# Mutating a minibinder against a PepSY domain-containing protein

The target was a PepSY domain-containing protein from Rhodospirillales.

Target sequence: MRHLSSLALGLATLLAAGSAFASDDLCTGTGPTKTEAEVRALYEGQGYKIRKFETDDGCYEIKGTDAAGKKVEVYINPWTGEAVKTKTYN

Starting binder sequence: SEEQIRRFREFAAQAIAEFREAVISGGITVEQFMELQSEMNDEIREGARRLGISPEEFRAVLREYNPLLLELVRFAEEREAQQ

Computed backbone of the complex, before any changes:
């Protein structure tokens, strides 16, 4: 008799699906992101040598060496271009 | 030394000027931009090594070029998108 009750649940689901809590990503933001080319230009311009560029946990991730020649993995916020985490290896 | 930093600054400025000209006049793709910049940056890093430039001195010299490098890559991106 009330077959349209499921449509009300569908609307509630859509509102919940708009929640920012759908993501457990390390990096989040709103609006346009920087492109891979822009991020490469910024980091290589500061002396990083990028061997690999990836997307992980909502972040860009670069793997390579820093200006001192140390092996690094740098997690970069795509919206700001700023490093949020750096792993350094020997 | 101040002399080695001055030489490095001049070397970096020349390399970046040549890169800028190639980007503006060369009709290059974004992929070619990234390849050319990587090659230029290898040269600048080698110049820093030869002149004994510390990582801190390197960054101090090169950070002034960040706005130009962003401007150039966006120029290449916009040109490619219009083709």
């Amino acid at each position: 008799m009330r077959h349209l009750s499921s449509l009300a649940l569908g609307l509630a689901t859509l509102l919940a699906a708009g929640s920012a809590f759908a993501s457990d990503d390390l990096c989040t933001g709103t609006g346009p992101t920087k492109t891979e080319a822009e991020v490469r230009a910024l980091y290589e311009g500061q002396g990083y040598k990028i061997r690999k560029f990836e997307t992980d946990d909502g972040c860009y991730e670069i793997k390579g060496t820093d200006a001192a020649g140390k092996k690094v993995e740098v997690y970069i916020n795509p919206w700001t271009g700023e490093a949020v985490k750096t792993k350094t290896y020997n | 030394s101040e002399e080695q930093i001055r030489r490095f600054r001049e070397f970096a400025a020349q390399a970046i000027a040549e890169f800028r000209e190639a980007v503006i006049s060369g009709g290059i793709t974004v992929e070619q931009f990234m390849e050319l910049q990587s090659e230029m940056n290898d040269e600048i890093r080698e110049g820093a090594r030869r002149l004994g430039i510390s990582p801190e001195e390197f960054r101090a010299v090169l950070r002034e070029y960040n706005p130009l490098l962003l401007e150039l890559v966006r120029f290449a991106e916009e040109r490619e998108a219009q083709q």

All structures and binding effects here were computed, not measured, and may be mistaken.

Candidate 1. The binder's mutations were F to L at position 33, N to R at 41, D to A at 42 and N to I at 66. F33 had no steady contact, N41 lay against target E44, D42 formed a salt bridge with target K49, and N66 hydrogen-bonded to target Q46. Together they were predicted to hurt binding badly. No reliable pose emerged, so the starting binder remained the working design.

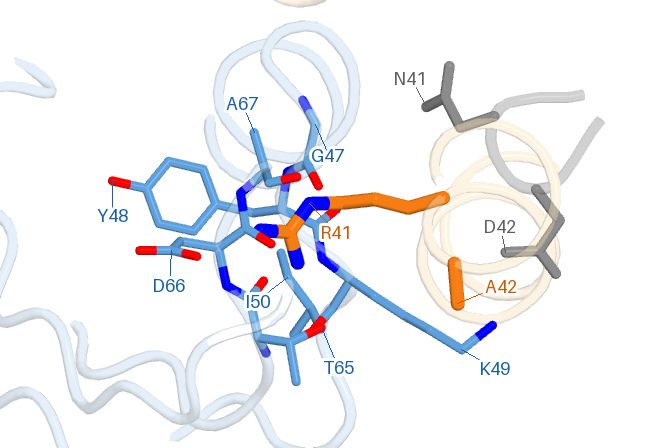
N to R at 41 and D to A at 42, overlaid on the earlier pose near target G47, Y48 and K49, with old side chains gray, new ones orange and target residues blue. Only one of the repeated predictions is pictured each time, with dashes for its possible hydrogen bonds; some don't hold up in repeat predictions, and the text doesn't count them.

Candidate 2. N became S at position 66, replacing the hydrogen-bond partner of target Q46. The variant gained greatly in predicted affinity and became the working design. S66 made no steady contact, but neighboring contacts shifted: binder R45 bonded to the backbone of target G47, L62 met target G45, and F58 traded target Q46 for A67. The smaller side chain may have let the helix settle more favorably.

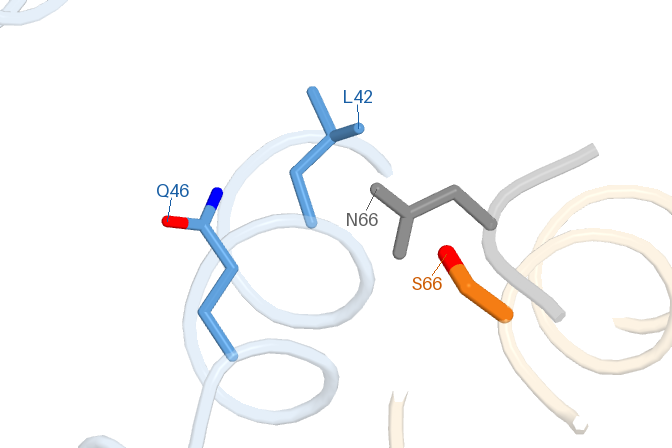
N to S at 66, with target L42 and Q46.

Candidate 3. Q became N at position 37, where the binder's second helix rested on target A41. The modelled interface bound worse, and the mutation was dropped. N37 only grazed target A41 and E44, and binder N41 lost a hydrogen bond to E44. Being one carbon shorter, N probably could not reach as well.

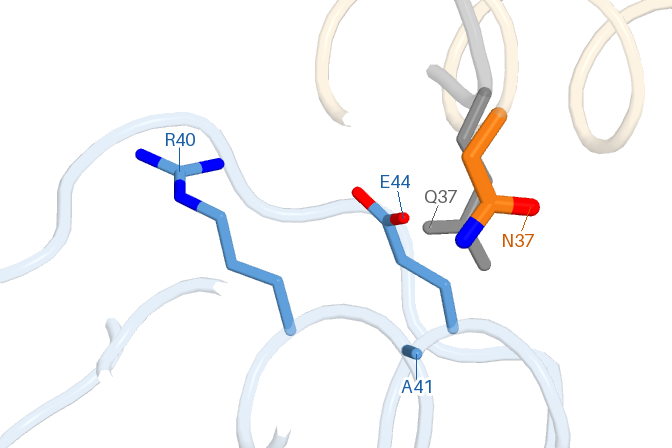
Q to N at 37, with target R40, A41 and E44.

Candidate 4. R became M at position 74, and E became N at 77. R74 had formed a salt bridge with target E38, while E77 hydrogen-bonded to target T35. The computed outcome was a much less stable complex, and the pair was discarded. There was no dependable pose. Uncharged M cannot form a salt bridge and N is shorter than E, so either could have been responsible.

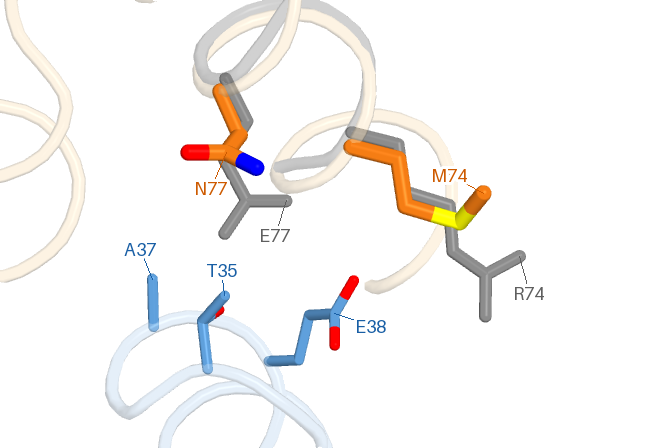
R to M at 74 and E to N at 77, with target T35, A37 and E38.

Candidate 5. R became Q at position 45, and F became Y at 58. R45 had hydrogen-bonded to the backbone of target G47 and Y48, and F58 lay against target G47 and A67. For this binder, the pair was predicted to hinder binding severely and was not kept. The pose was uncertain, but Q may have lacked the reach of R for that loop backbone.

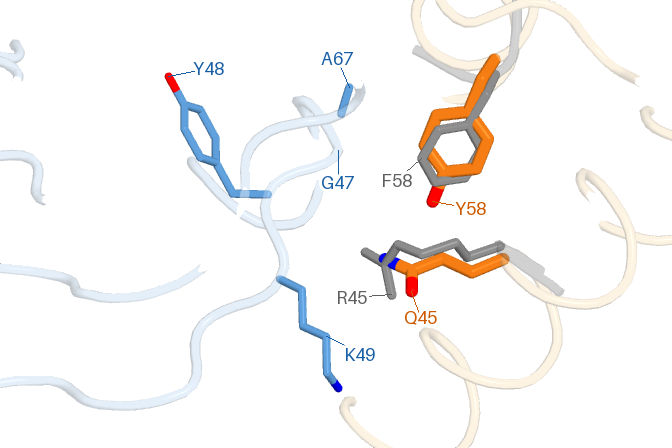
R to Q at 45 and F to Y at 58, overlaid on the earlier pose near target G47, Y48, K49 and A67.

Candidate 6. D became Y at position 42, the salt-bridge partner of target K49. With this mutation in the binder, predicted affinity fell sharply, and the working design stood. No credible pose remained. Because this was the only change, it suggested that K49 needed a small acidic partner and could not accommodate a bulky neutral ring.

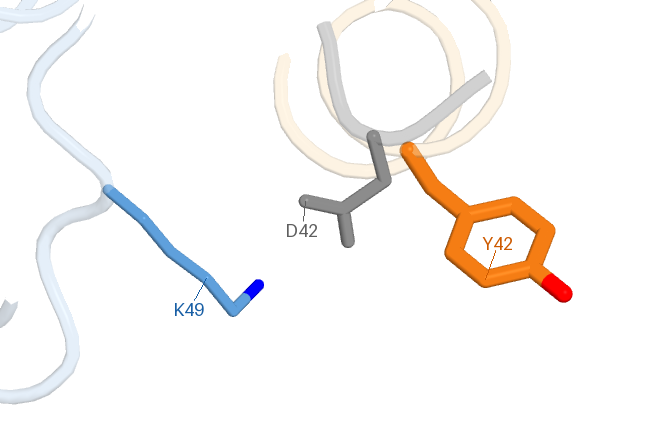
D to Y at 42, overlaid on the earlier pose near target K49.

Candidate 7. The mutations were Q to L at position 37, N to V at 41, R to Q at 59 and R to K at 63. On the target, Q37 had touched A41, N41 hydrogen-bonded to E44, R59 lay on A67, and R63 brushed G45. The set was predicted to harm binding greatly and was rejected. Without a trustworthy pose, no single mutation could be blamed.

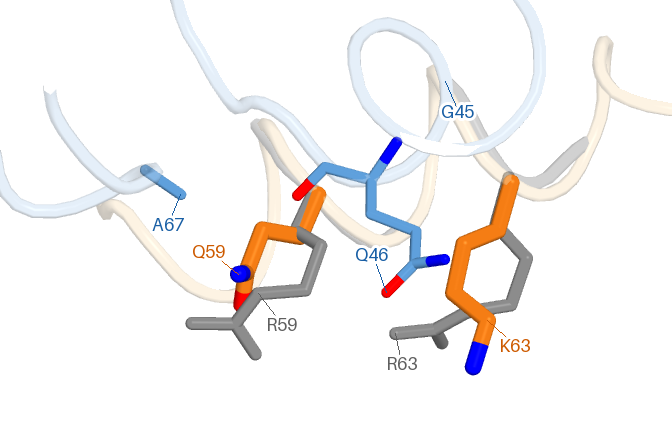
R to Q at 59 and R to K at 63, overlaid on the earlier pose near target G45, Q46 and A67.

Candidate 8. D became Y at position 42, R became H at 45, F became Q at 58, and V became E at 73. The first three had held the target's loops around G47, K49 and A67, while V73 sat against target A37 and E38. The variant lost much of its predicted affinity and was set aside. Its placement was unresolved. Y42 had already been costly alone, and E73 might have repelled target E38.

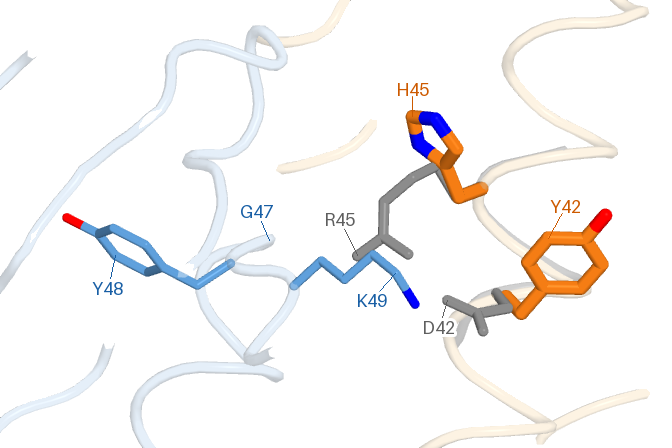
D to Y at 42 and R to H at 45, overlaid on the earlier pose near target G47, Y48 and K49.

Candidate 9. E became D at position 31, which had no steady contact, and N became V at 41, which had hydrogen-bonded to target E44. The modelled interface bound better, and both mutations entered the working design. D31 stayed clear of the target and V41 only skimmed E44. The hydrogen bond seemed dispensable, although the contacts did not explain the gain.

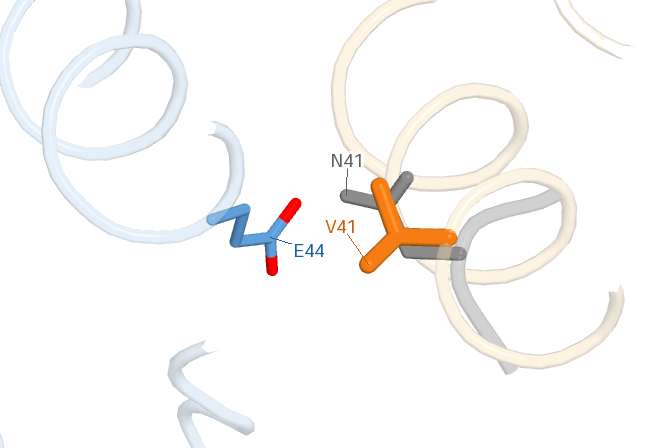
N to V at 41, with target E44.

Candidate 10. The third helix took P to A at position 55, F to Y at 58, L to V at 69 and V to W at 73. On the target, P55 had touched A68, F58 met G47 and A67, L69 grazed A41 and G45, and V73 met A37 and E38. The predicted outcome was strong destabilization, so none was kept. No pose was convincing, though W73 may have been too large to lie against the target's helix.

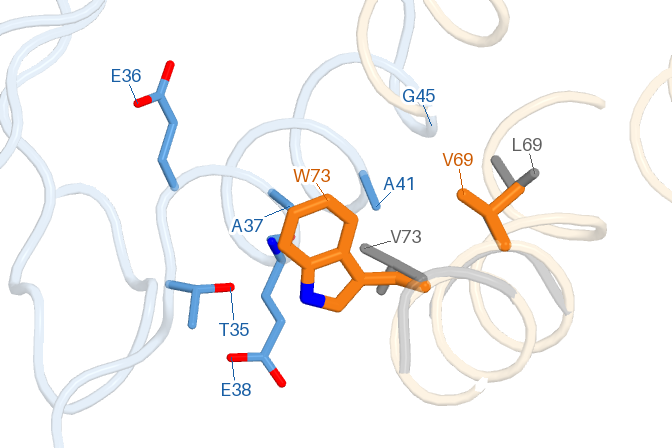
L to V at 69 and V to W at 73, overlaid on the earlier pose near target A37, E38, A41 and G45.

Candidate 11. F became N at position 58, which had rested on target G47 and A67, and L became F at 69, which had lightly touched target A41 and G45. The pair was roughly neutral for predicted binding and was not adopted. N58 had no steady contact, but F69 leaned on target G45. Binder F33 and Q37 gained contacts with target A41, and binder S38 bonded to target K49. Gains and losses may have balanced.

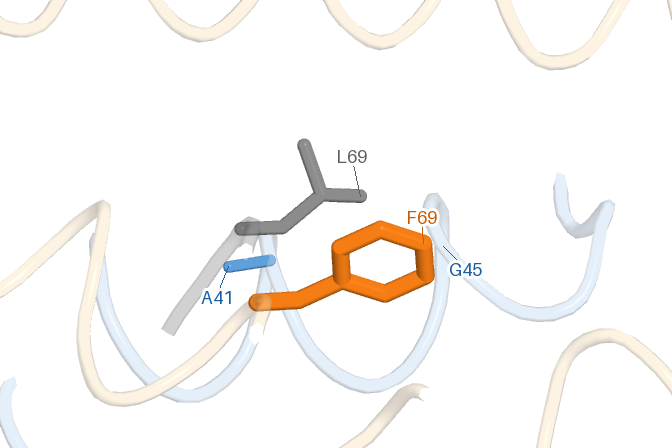
L to F at 69, with target A41 and G45.

Candidate 12. M became L at position 34, S became R at 38, R became Q at 59, and R became K at 63. On the target, M34 had touched E36, A37 and R40, S38 grazed E44 and K49, R59 lay on Q46, and R63 made a backbone hydrogen bond with G45. With these mutations, predicted affinity rose, and all joined the working design. L34 kept target A37 and R40, while R38 formed a salt bridge with target E44 despite the nearby positive R40. Q59 hydrogen-bonded to target Q46, and K63 rested against it. The new polar pairings plausibly helped, but none was tested alone.

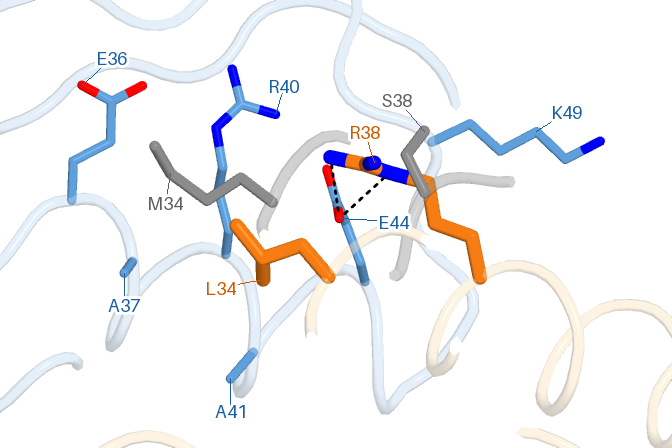
M to L at 34 and S to R at 38, with target A37, R40, E44 and K49.

Candidate 13. R became Y at position 45, which had bonded to the backbone of target G47, and L became I at 62, which had covered target G45 and Q46. This pair was predicted to damage binding heavily and was dropped. No firm pose was found. A rigid ring may have been a poor substitute for flexible R, or the branching of I may have spoiled a close fit.

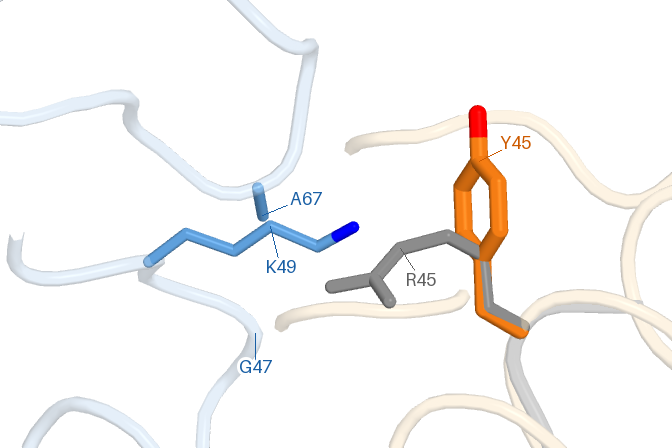
R to Y at 45, overlaid on the earlier pose near target G47, K49 and A67.

Candidate 14. The mutations were R to D at position 38, P to K at 55, S to W at 66 and E to Q at 77. On the target, R38 had paired with E44, P55 touched A68, S66 brushed L42 and Q46, and E77 bonded to T35. The variant lost a great deal of predicted affinity and was rejected. Its pose was unreliable. Charge reversal opposite target E44 and bulk at binder position 66 were both plausible causes.

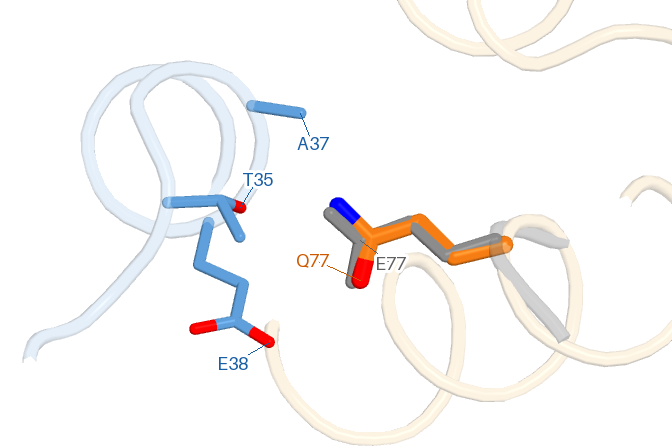
E to Q at 77, overlaid on the earlier pose near target T35, A37 and E38.

Candidate 15. R became Y at position 45, Q became K at 59, K became R at 63, and R became Q at 74. R45 had bonded to target G47, Q59 and K63 contacted target Q46, and R74 paired with target E38. The modelled interface bound far worse, leaving the working design unchanged. No pose could be trusted. Every replacement of R45 or R74 had fared badly, but always alongside other mutations.

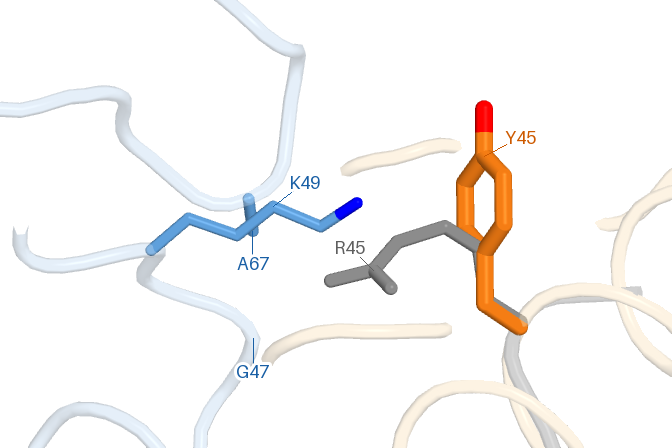
R to Y at 45, overlaid on the earlier pose near target G47, K49 and A67.

Candidate 16. R became Y at position 38, the partner of target E44, and L became E at 69, which had lain on target G45. The computed outcome was a greatly destabilized complex, and neither was retained. The pose was undetermined. Losing the salt bridge may have hurt, as may placing a charge against glycine, which offers nothing to neutralize it.

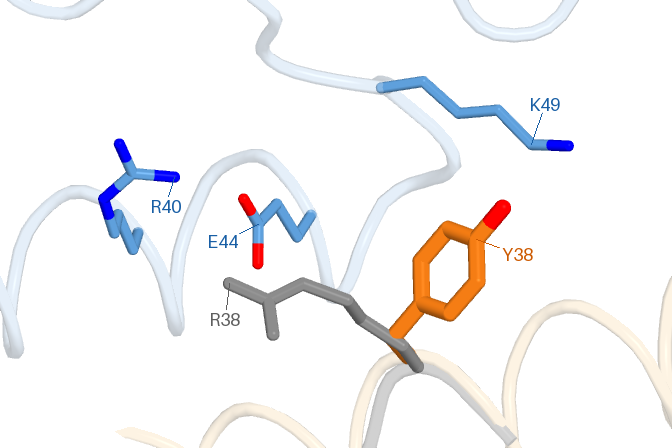
R to Y at 38, overlaid on the earlier pose near target R40, E44 and K49.

Candidate 17. F became L at position 58, where the ring had touched target G47 and A67. For this binder, the mutation left predicted binding about the same, so F stayed. L58 made no steady contact, and binder Q59 no longer rested against target Q46. As candidate 11 had also suggested, the ring seemed to contribute little.

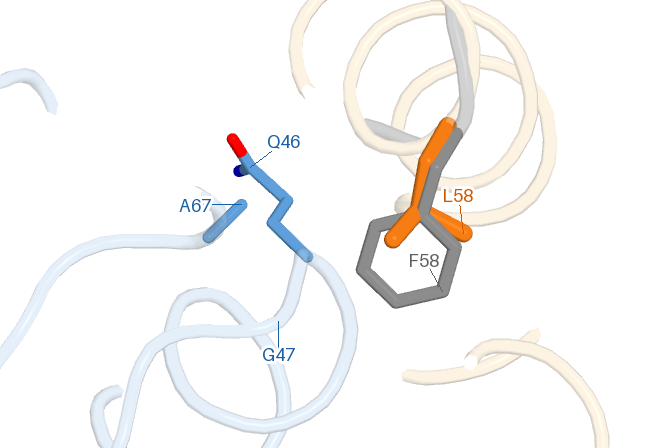
F to L at 58, with target Q46, G47 and A67.

Candidate 18. F became I at position 33, L became F at 34, R became W at 38, and L became F at 62. On the target, F33 had grazed A41, L34 touched A37 and R40, R38 paired with E44, and L62 covered G45 and Q46. With this set, predicted affinity fell steeply, and it was discarded. No believable pose resulted. The added rings may have crowded the interface, and W38 could not form a salt bridge.

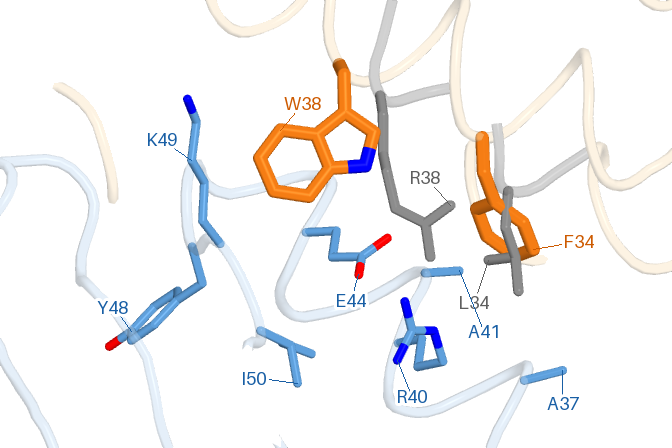
L to F at 34 and R to W at 38, with target A37, R40, A41 and E44.

The best design was candidate 12, which also carried the mutations from candidates 2 and 9. It had a confidently modelled interface and was predicted to bind far better than the starting binder.

Final binder sequence: SEEQIRRFREFAAQAIAEFREAVISGGITVDQFLELQREMVDEIREGARRLGISPEEFQAVLKEYSPLLLELVRFAEEREAQQ

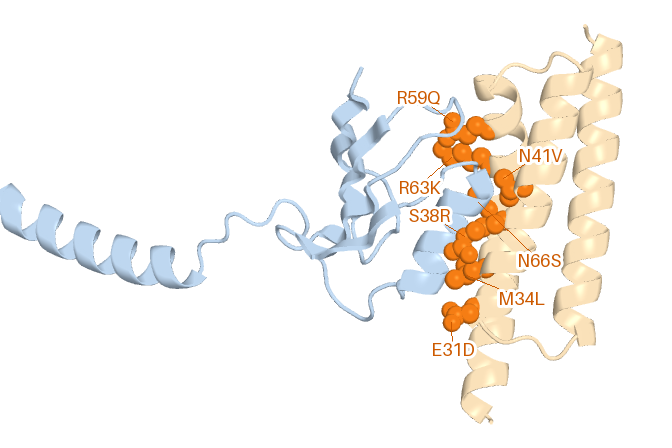
The final complex, with the target pale blue, the binder pale orange, and side chains that differ from the start as orange spheres.

The predictions favored a binder whose second and third helices lay across the target's helix from A37 to Q46. Modest nonpolar side chains covered its small residues: binder L34 and V73 on target A37, and V41, L62 and L69 on target G45. Binder L70 added packing against target E38 and L42. Single mutations supported a small residue at binder position 66, the longer Q over N at 37, and acidic D at 42 facing target K49.

The other favored polar partners rested on combined mutations and were less certain: binder R38 for target E44, R74 for E38, R45 for the G47 backbone, Q59 for Q46, and E77 for T35. Binder position 58 tolerated L. The predictions argued against removing salt-bridge partners and, more tentatively, against large rings at binder positions 34, 38, 45, 62, 66 and 73 or acids at 38, 69 and 73.